Edits to a nanobody against a CSD domain-containing protein

The surface covered by this nanobody was a mostly helical patch in the C-terminal part of the target, a cold-shock domain (CSD) protein. It had a hydrophobic middle, with acidic residues on one side and basic residues on the other. All structures and outcomes here came from computation, not from experiment.

Target: MPTGKVKWFNSEKGFGFLSRDDGGDVFVHSSVLPDGVDTLKPGQRVEFGVVAGQRGDQALSLTLLDPTPSVAAALRRKPDELASIVQDLTTLLDGVSQSLERGRYPDKQQGRKIAGMLRAVADQLDV

Starting nanobody: EVQLVESGGGVVQPGGSLRLSCAASGSYFFVIDVAWYRQAPGKQRELVALIELDGSTTSADSVKGRFTISRVNAKDTVYLQMNSLRPEDTALYYCYMEILLRGRIGDYWGQGTLVTVSS

Predicted starting complex, target first:
């Protein structure tokens, strides 16, 4: 599949262009953006499928090859929201600690959920 | 308070496709497991697909290969891509989210979005 860079993208209009590494521009519509991606920034590296359209080449699919830390930071929860989530998780963990003191592990399903929440919060802190 | 809002339902011909969306809105909550359920007239509500925090998915046998669940955690949003729709997929589709709020894990449901597969 061709690779290249985002030339520009207008999120309000829902389209932009990619610059192919092997030359030429490719039209990209917002409908082919990956799940969780609302916009593209100039210079982002991408891999994409291309189809010939009436007005030239256009992207059929798109994958970000090297997402920037600024994309991750833009998706990060606000400090007050994250603080509330951390407090709620701390309350759950207090309950787990009390049960462990009594010799009781969480059951398998509960343990997996708590572990998943801990990992998700870690990802929010380590951006 | 947390509210789930579904969208994307409608009328489609057999063999068609629809994409359902569900977003959680509110303040200071954390979404854990997310699922789509459906209920056809006169039938019990059944699990269609579930997706966990880590992206692991489970689907009902009746929809495997045709429906794909996905989620965007940063937006507290879940999607159901429904392809190769059949008349038996006609149902009210409910978004379900398991949510941590005020130190407790609870079950939250949307109001439902209707999918009709008909000629």
């Amino acid at each position: 599949m061709p690779t290249g860079k985002v030339k520009w993208f207008n999120s309000e209009k829902g389209f932009g262009f990619l610059s192919r590494d092997d030359g030429g521009d490719v039209f990209v519509h917002s409908s082919v953006l990956p799940d969780g991606v609302d916009t593209l920034k100039p210079g982002q590296r991408v891999e994409f499928g291309v189809v010939a359209g009436q007005r030239g080449d256009q992207a059929l699919s798109l994958t970000l090859l090297d997402p920037t830390p600024s994309v991750a930071a833009a998706l990060r929860r606000k400090p007050d929201e994250l603080a509330s989530i951390v407090q709620d998780l701390t309350t759950l963990l207090d309950g787990v600690s009390q049960s462990l003191e009594r010799g009781r592990y969480p059951d398998k399903q509960q343990g997996r959920k708590i572990a998943g929440m801990l990992r998700a919060v870690a990802d929010q802190l380590d951006v | 308070e947390v509210q789930l809002v579904e969208s994307g339902g409608g009328v489609v011909q057999p063999g068609g496709s629809l994409r359902l969306s569900c977003a959680a809105s509110g303040s200071y909550f954390f979404v854990i497991d997310v699922a789509w359920y459906r209920q056809a007239p006169g039938k019990q509500r059944e699990l269609v697909a579930l997706i966990e925090l880590d992206g692991s998915t489970t689907s009902a046998d009746s929809v495997k290969g045709r429906f794909t669940i996905s989620r965007v955690n940063a937006k507290d949003t879940v999607y159901l891509q429904m392809n190769s729709l059949r008349p038996e997929d006609t149902a009210l589709y409910y978004c379900y989210m398991e949510i941590l709020l005020r130190g407790r894990i609870g079950d939250y449901w949307g109001q439902g979005t209707l999918v009709t597969v008909s000629s």

Residues are numbered sequentially along each chain, not by an antibody scheme. At the start, binder residues F30, I32, L53, L100 and I105 covered the middle, around target I85, L92, M117 and A120. Each round edited the parent, meaning the best design so far.

1. The edit I105->S, in CDR3, gave a far looser predicted hold on the target than the parent had. The isoleucine had rested against target L92, while the serine variant could not be placed reliably. A small polar side chain probably left that hydrophobic spot uncovered.

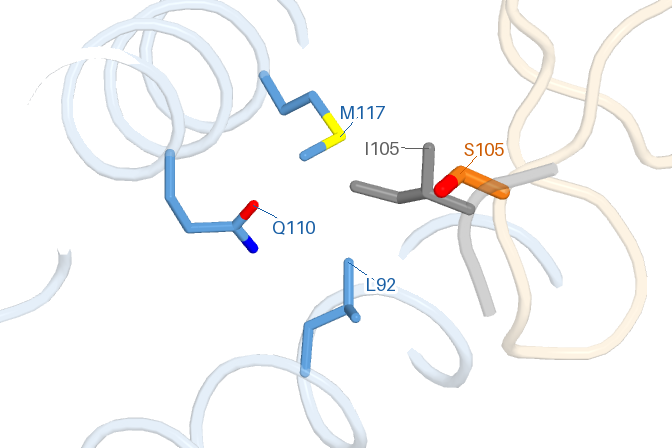
I105->S near target L92, Q110 and M117, with the old side chain gray, the new one orange and target residues blue. Here and below, any dashes link polar atoms that lie close in one sampled model; the description keeps to bonds found in a majority of the models.

2. The edit G103->R, also in CDR3, greatly weakened the predicted interaction. The glycine backbone had hydrogen-bonded to target D88. Arginine might seem a natural partner for an aspartate, but no trustworthy pose emerged. Its bulk may have disturbed the loop.

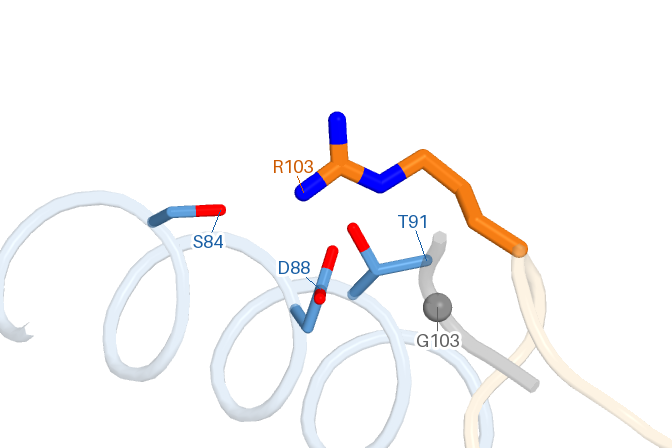
G103->R laid onto the parent's pose, with target S84, D88 and T91.

3. With Y28->V + G103->K, predicted association was disfavored relative to the parent. In CDR1, valine gave up the tyrosine's hydrogen bond and packing with target D80, kept E81 and S84, and reached I85. The lysine preserved the backbone bond to target D88 and lay against D88 and T91. Losing D80 was a plausible cost, but the edits could not be separated.

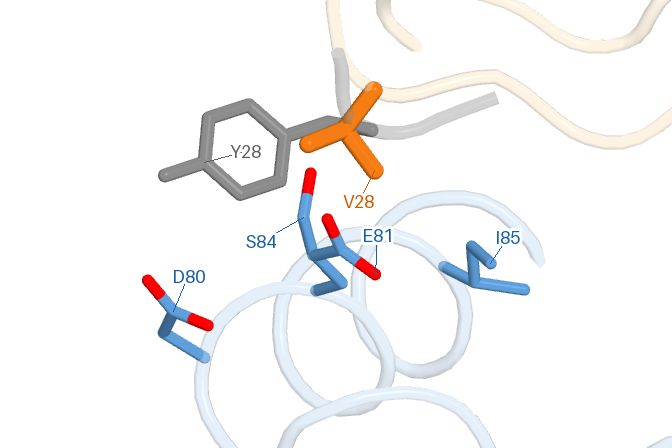
Y28->V with target D80, E81, S84 and I85.

4. With L100->I, in CDR3, predicted binding worsened. Isoleucine touched the same target residues as leucine: D88, L92 and M117. However, binder I32 lost target M117, and binder I105 lost target L92. Branching closer to the backbone may have displaced these neighbors.

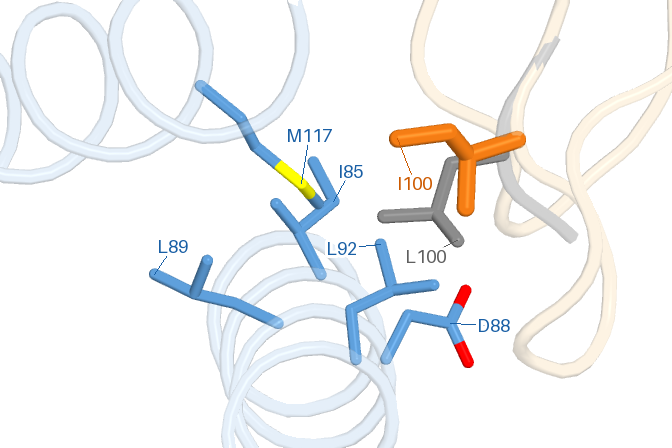
L100->I with target I85, D88, L89, L92 and M117.

5. The I32->L + L100->I variant had a far looser modelled grip than the parent. Binder I32, in CDR1, had lain against target K113 and M117, but the variant had no dependable pose. The drop exceeded that for L100->I alone, suggesting that shape mattered at position 32 too, at least in this combination.

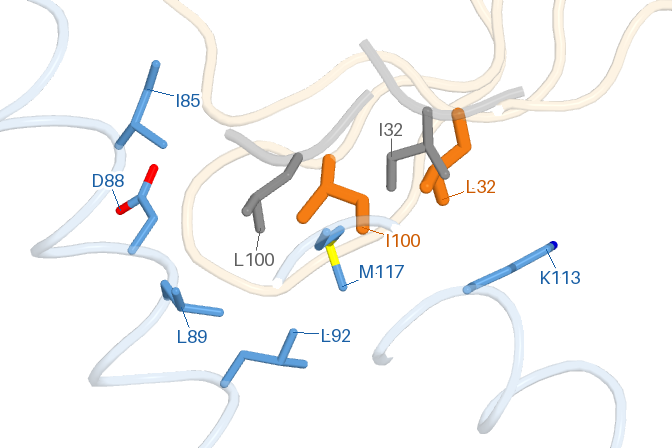
I32->L + L100->I with target I85, D88, L89, L92, K113 and M117.

6. The CDR1 pair F30->Y + D33->E weakened the computed interaction. Tyrosine kept target I85 and M117 but exchanged A120 for R77, and binder L100 lost target L92. Position 33 only grazed target K113, before and after. The added hydroxyl may have suited the hydrophobic site poorly, though this pair could not establish that.

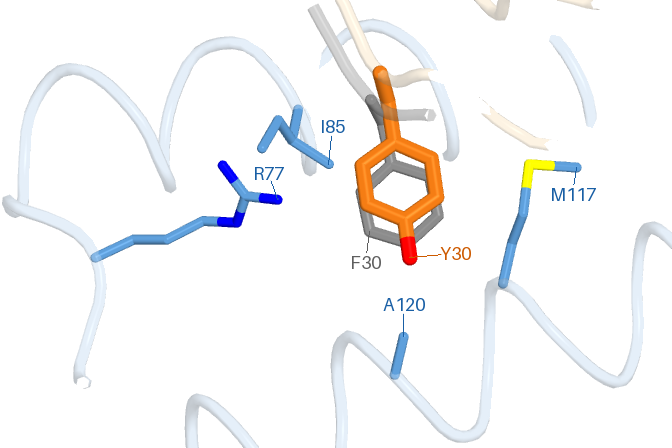
F30->Y with target R77, I85, M117 and A120.

7. For R102->K + G103->K, modelled association was strongly disfavored. Both original CDR3 residues had bonded to target D88 through their backbones, and the variant yielded no credible pose. Lysine at 103 had kept its bond in round 3, so it was not impossible there. The pair may have changed the loop's shape.

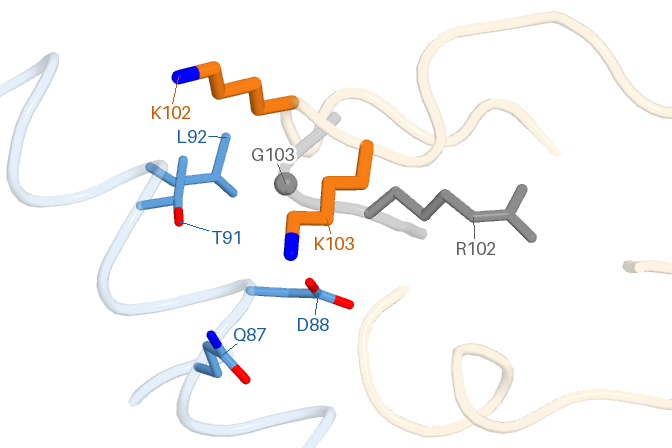
R102->K + G103->K laid onto the parent's pose, with target Q87, D88, T91 and L92.

8. With F30->L, predicted binding improved, and this variant became the parent. Leucine met the same target residues as phenylalanine: I85, M117 and A120. The contacts alone therefore did not explain the gain, although a smaller aliphatic side chain may have settled more easily against the helices.

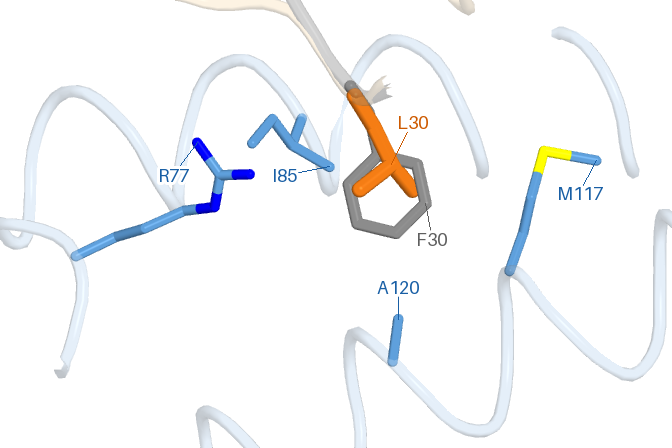
F30->L with target R77, I85, M117 and A120.

9. With L53->M + S56->T, both in CDR2, the predicted hold was neither firmer nor looser, and the parent stayed. Methionine kept target G116 and M117 but lost the leucine's contact with A120, while binder Y28 gained a backbone hydrogen bond to target E81. Position 56 remained at the fringe of target R112.

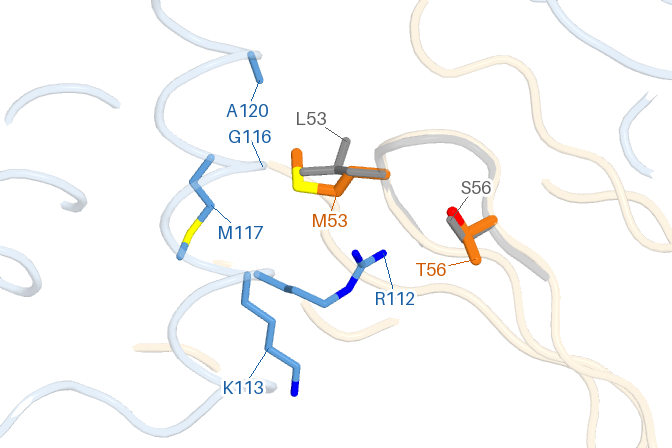
L53->M + S56->T with target R112, K113, G116, M117 and A120, the parent laid onto the new pose.

10. The edit S56->T alone left the predicted interaction essentially unchanged and was not kept. Serine and threonine both just brushed target R112, so the extra methyl group presumably had little to act on.

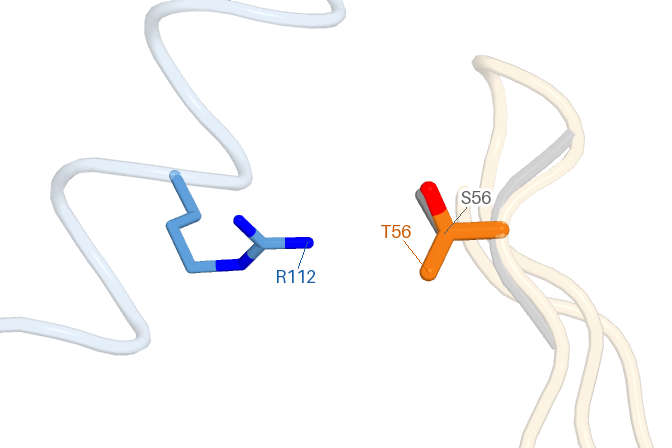
S56->T with target R112.

11. For I32->V, computed association was strongly disfavored relative to the parent. Isoleucine had packed against target K113 and M117, whereas the valine variant could not be positioned with confidence. Only one methylene was removed. Together with round 5, this suggested that the site needed both the length and the branching of isoleucine.

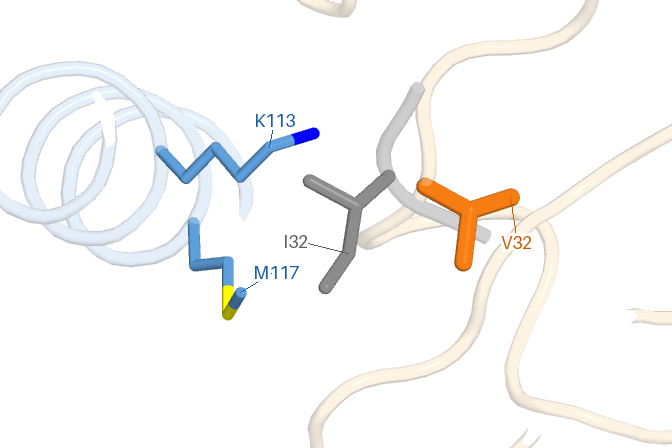
I32->V with target K113 and M117.

12. With L53->M alone, predicted binding held, and the parent was retained. As in round 9, target A120 was released and binder Y28 gained a backbone bond to target E81. The two effects may have cancelled, with either hydrophobic side chain able to cover target G116 and M117.

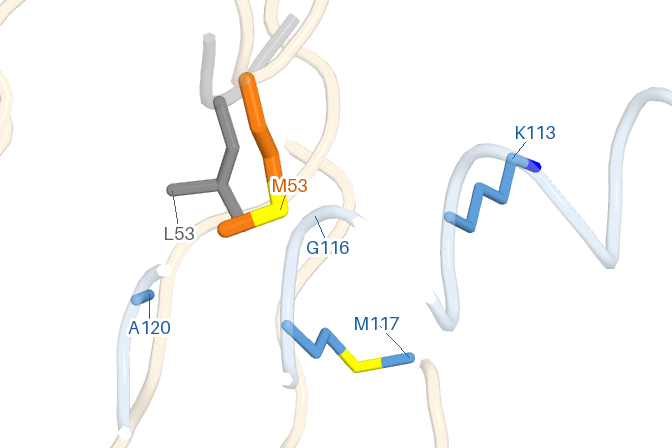
L53->M with target K113, G116, M117 and A120.

13. The Y28->R + D107->E variant had a firmer predicted hold and became the parent. Tyrosine had hydrogen-bonded to target D80 and packed on D80, E81 and S84. Arginine made a salt bridge to D80, hydrogen-bonded to its backbone and to S84, and packed against both residues. Binder S27 now touched target E81, while binder E98 lost its packing on target K113. Position 107, in CDR3, made no lasting contact in either form. A positive charge at the acidic edge was thus the likelier cause, although it was not tested alone.

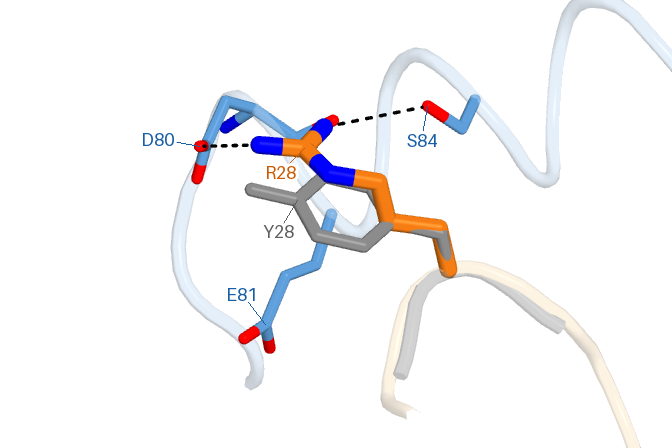
Y28->R with target D80, E81 and S84.

14. The edit R102->N made little difference to the modelled interaction and was not carried forward. Asparagine kept the backbone hydrogen bond to target D88, though binder R28 no longer packed on target D80. Position 102 apparently contributed through its main chain and did not need a charge.

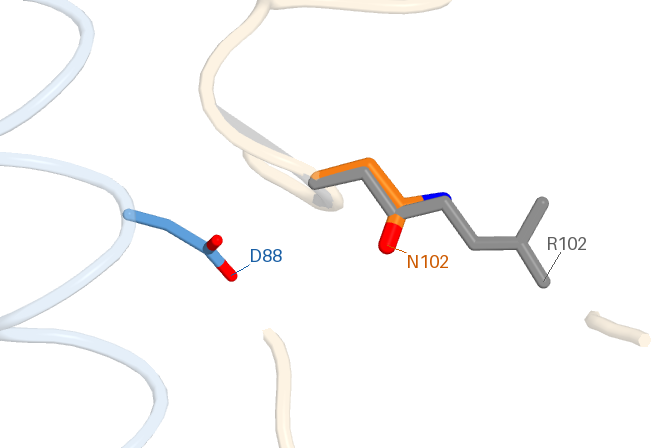
R102->N with target D88.

15. For S27->F, in CDR1, predicted association was disfavored. Serine had sat against target E81, whereas phenylalanine only skimmed D80, and binder R28 lost its hydrogen bond to the D80 backbone. A large nonpolar ring probably fitted this acidic edge poorly and shifted its neighbor.

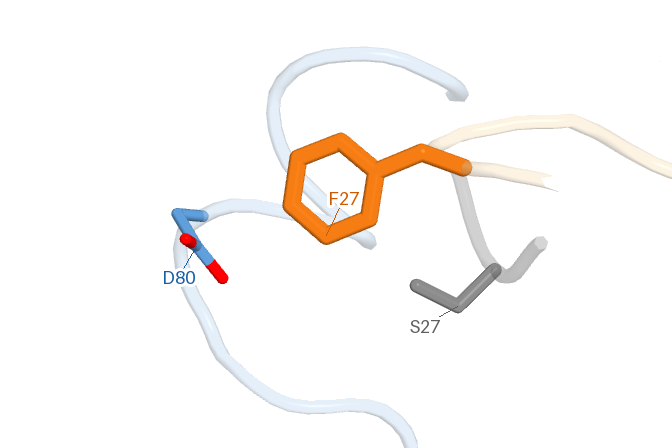
S27->F with target D80, the parent laid onto the new pose.

16. With R28->K, computed binding held, and arginine stayed. Lysine kept the salt bridge to target D80 and packed on E81 and S84, but lacked arginine's hydrogen bonds to S84 and the D80 backbone. Binder S27 also lost target E81. The charge pair therefore seemed more important than those extra bonds.

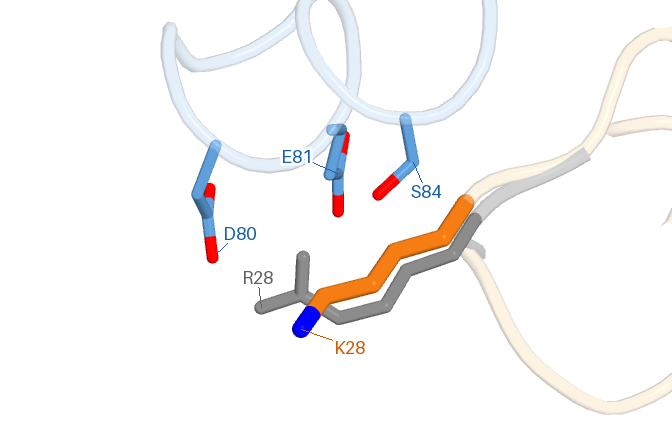
R28->K with target D80, E81 and S84.

17. The L30->Y variant had a far looser predicted hold than the parent. As in round 6, tyrosine kept target I85 and M117 but touched R77 in place of A120. Binder E98 regained packing on target K113, yet binder S27 lost target E81, and binder R28 lost its packing on target D80 and its bond to that residue's backbone. The larger, hydroxyl-bearing ring probably pushed CDR1 out of position.

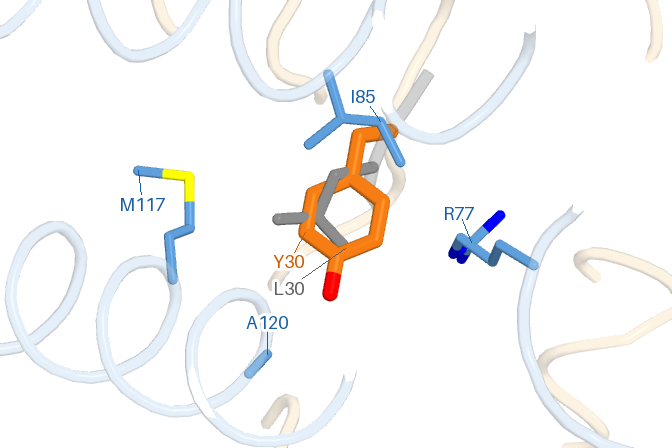
L30->Y with target R77, I85, M117 and A120.

The best design came from round 13 and carried Y28->R + F30->L + D107->E. It had a confidently modelled interface and was predicted to bind far better than the starting nanobody.

Final nanobody: EVQLVESGGGVVQPGGSLRLSCAASGSRFLVIDVAWYRQAPGKQRELVALIELDGSTTSADSVKGRFTISRVNAKDTVYLQMNSLRPEDTALYYCYMEILLRGRIGEYWGQGTLVTVSS

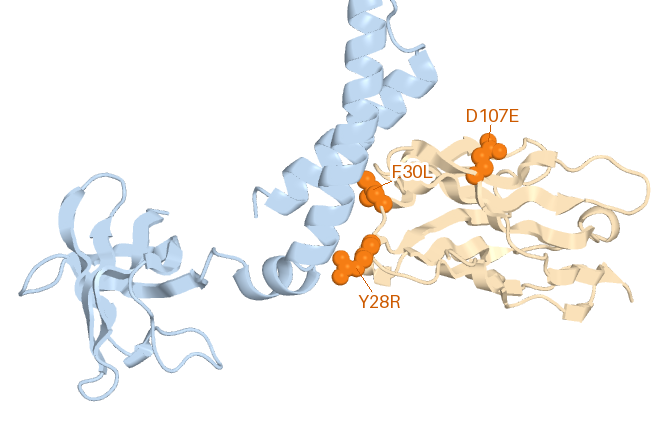
The whole final complex, with the target pale blue, the binder pale orange and side chains that differ from the start as orange spheres.

Over the target's hydrophobic middle, the predictions favored closely fitted aliphatic side chains on the binder: leucine at 30 against I85, M117 and A120, isoleucine at 32 against K113 and M117, leucine at 100 against D88, L89, L92 and M117, and isoleucine at 105 against L92 and M117. Position 53, over target G116, accepted leucine or methionine.

At the acidic edge, they favored arginine or lysine at binder 28 facing target D80, a small residue at 27, and backbone hydrogen bonds from 102 and 103 to target D88, with glycine the safest choice at 103. On the basic side, the final model paired binder D33 and E98 with target K113, and binder E52 with target R112, though no round isolated these salt bridges. The predictions argued against tyrosine at binder 30, phenylalanine at 27, arginine at 103, serine at 105, and even conservative-looking swaps at 32 and 100.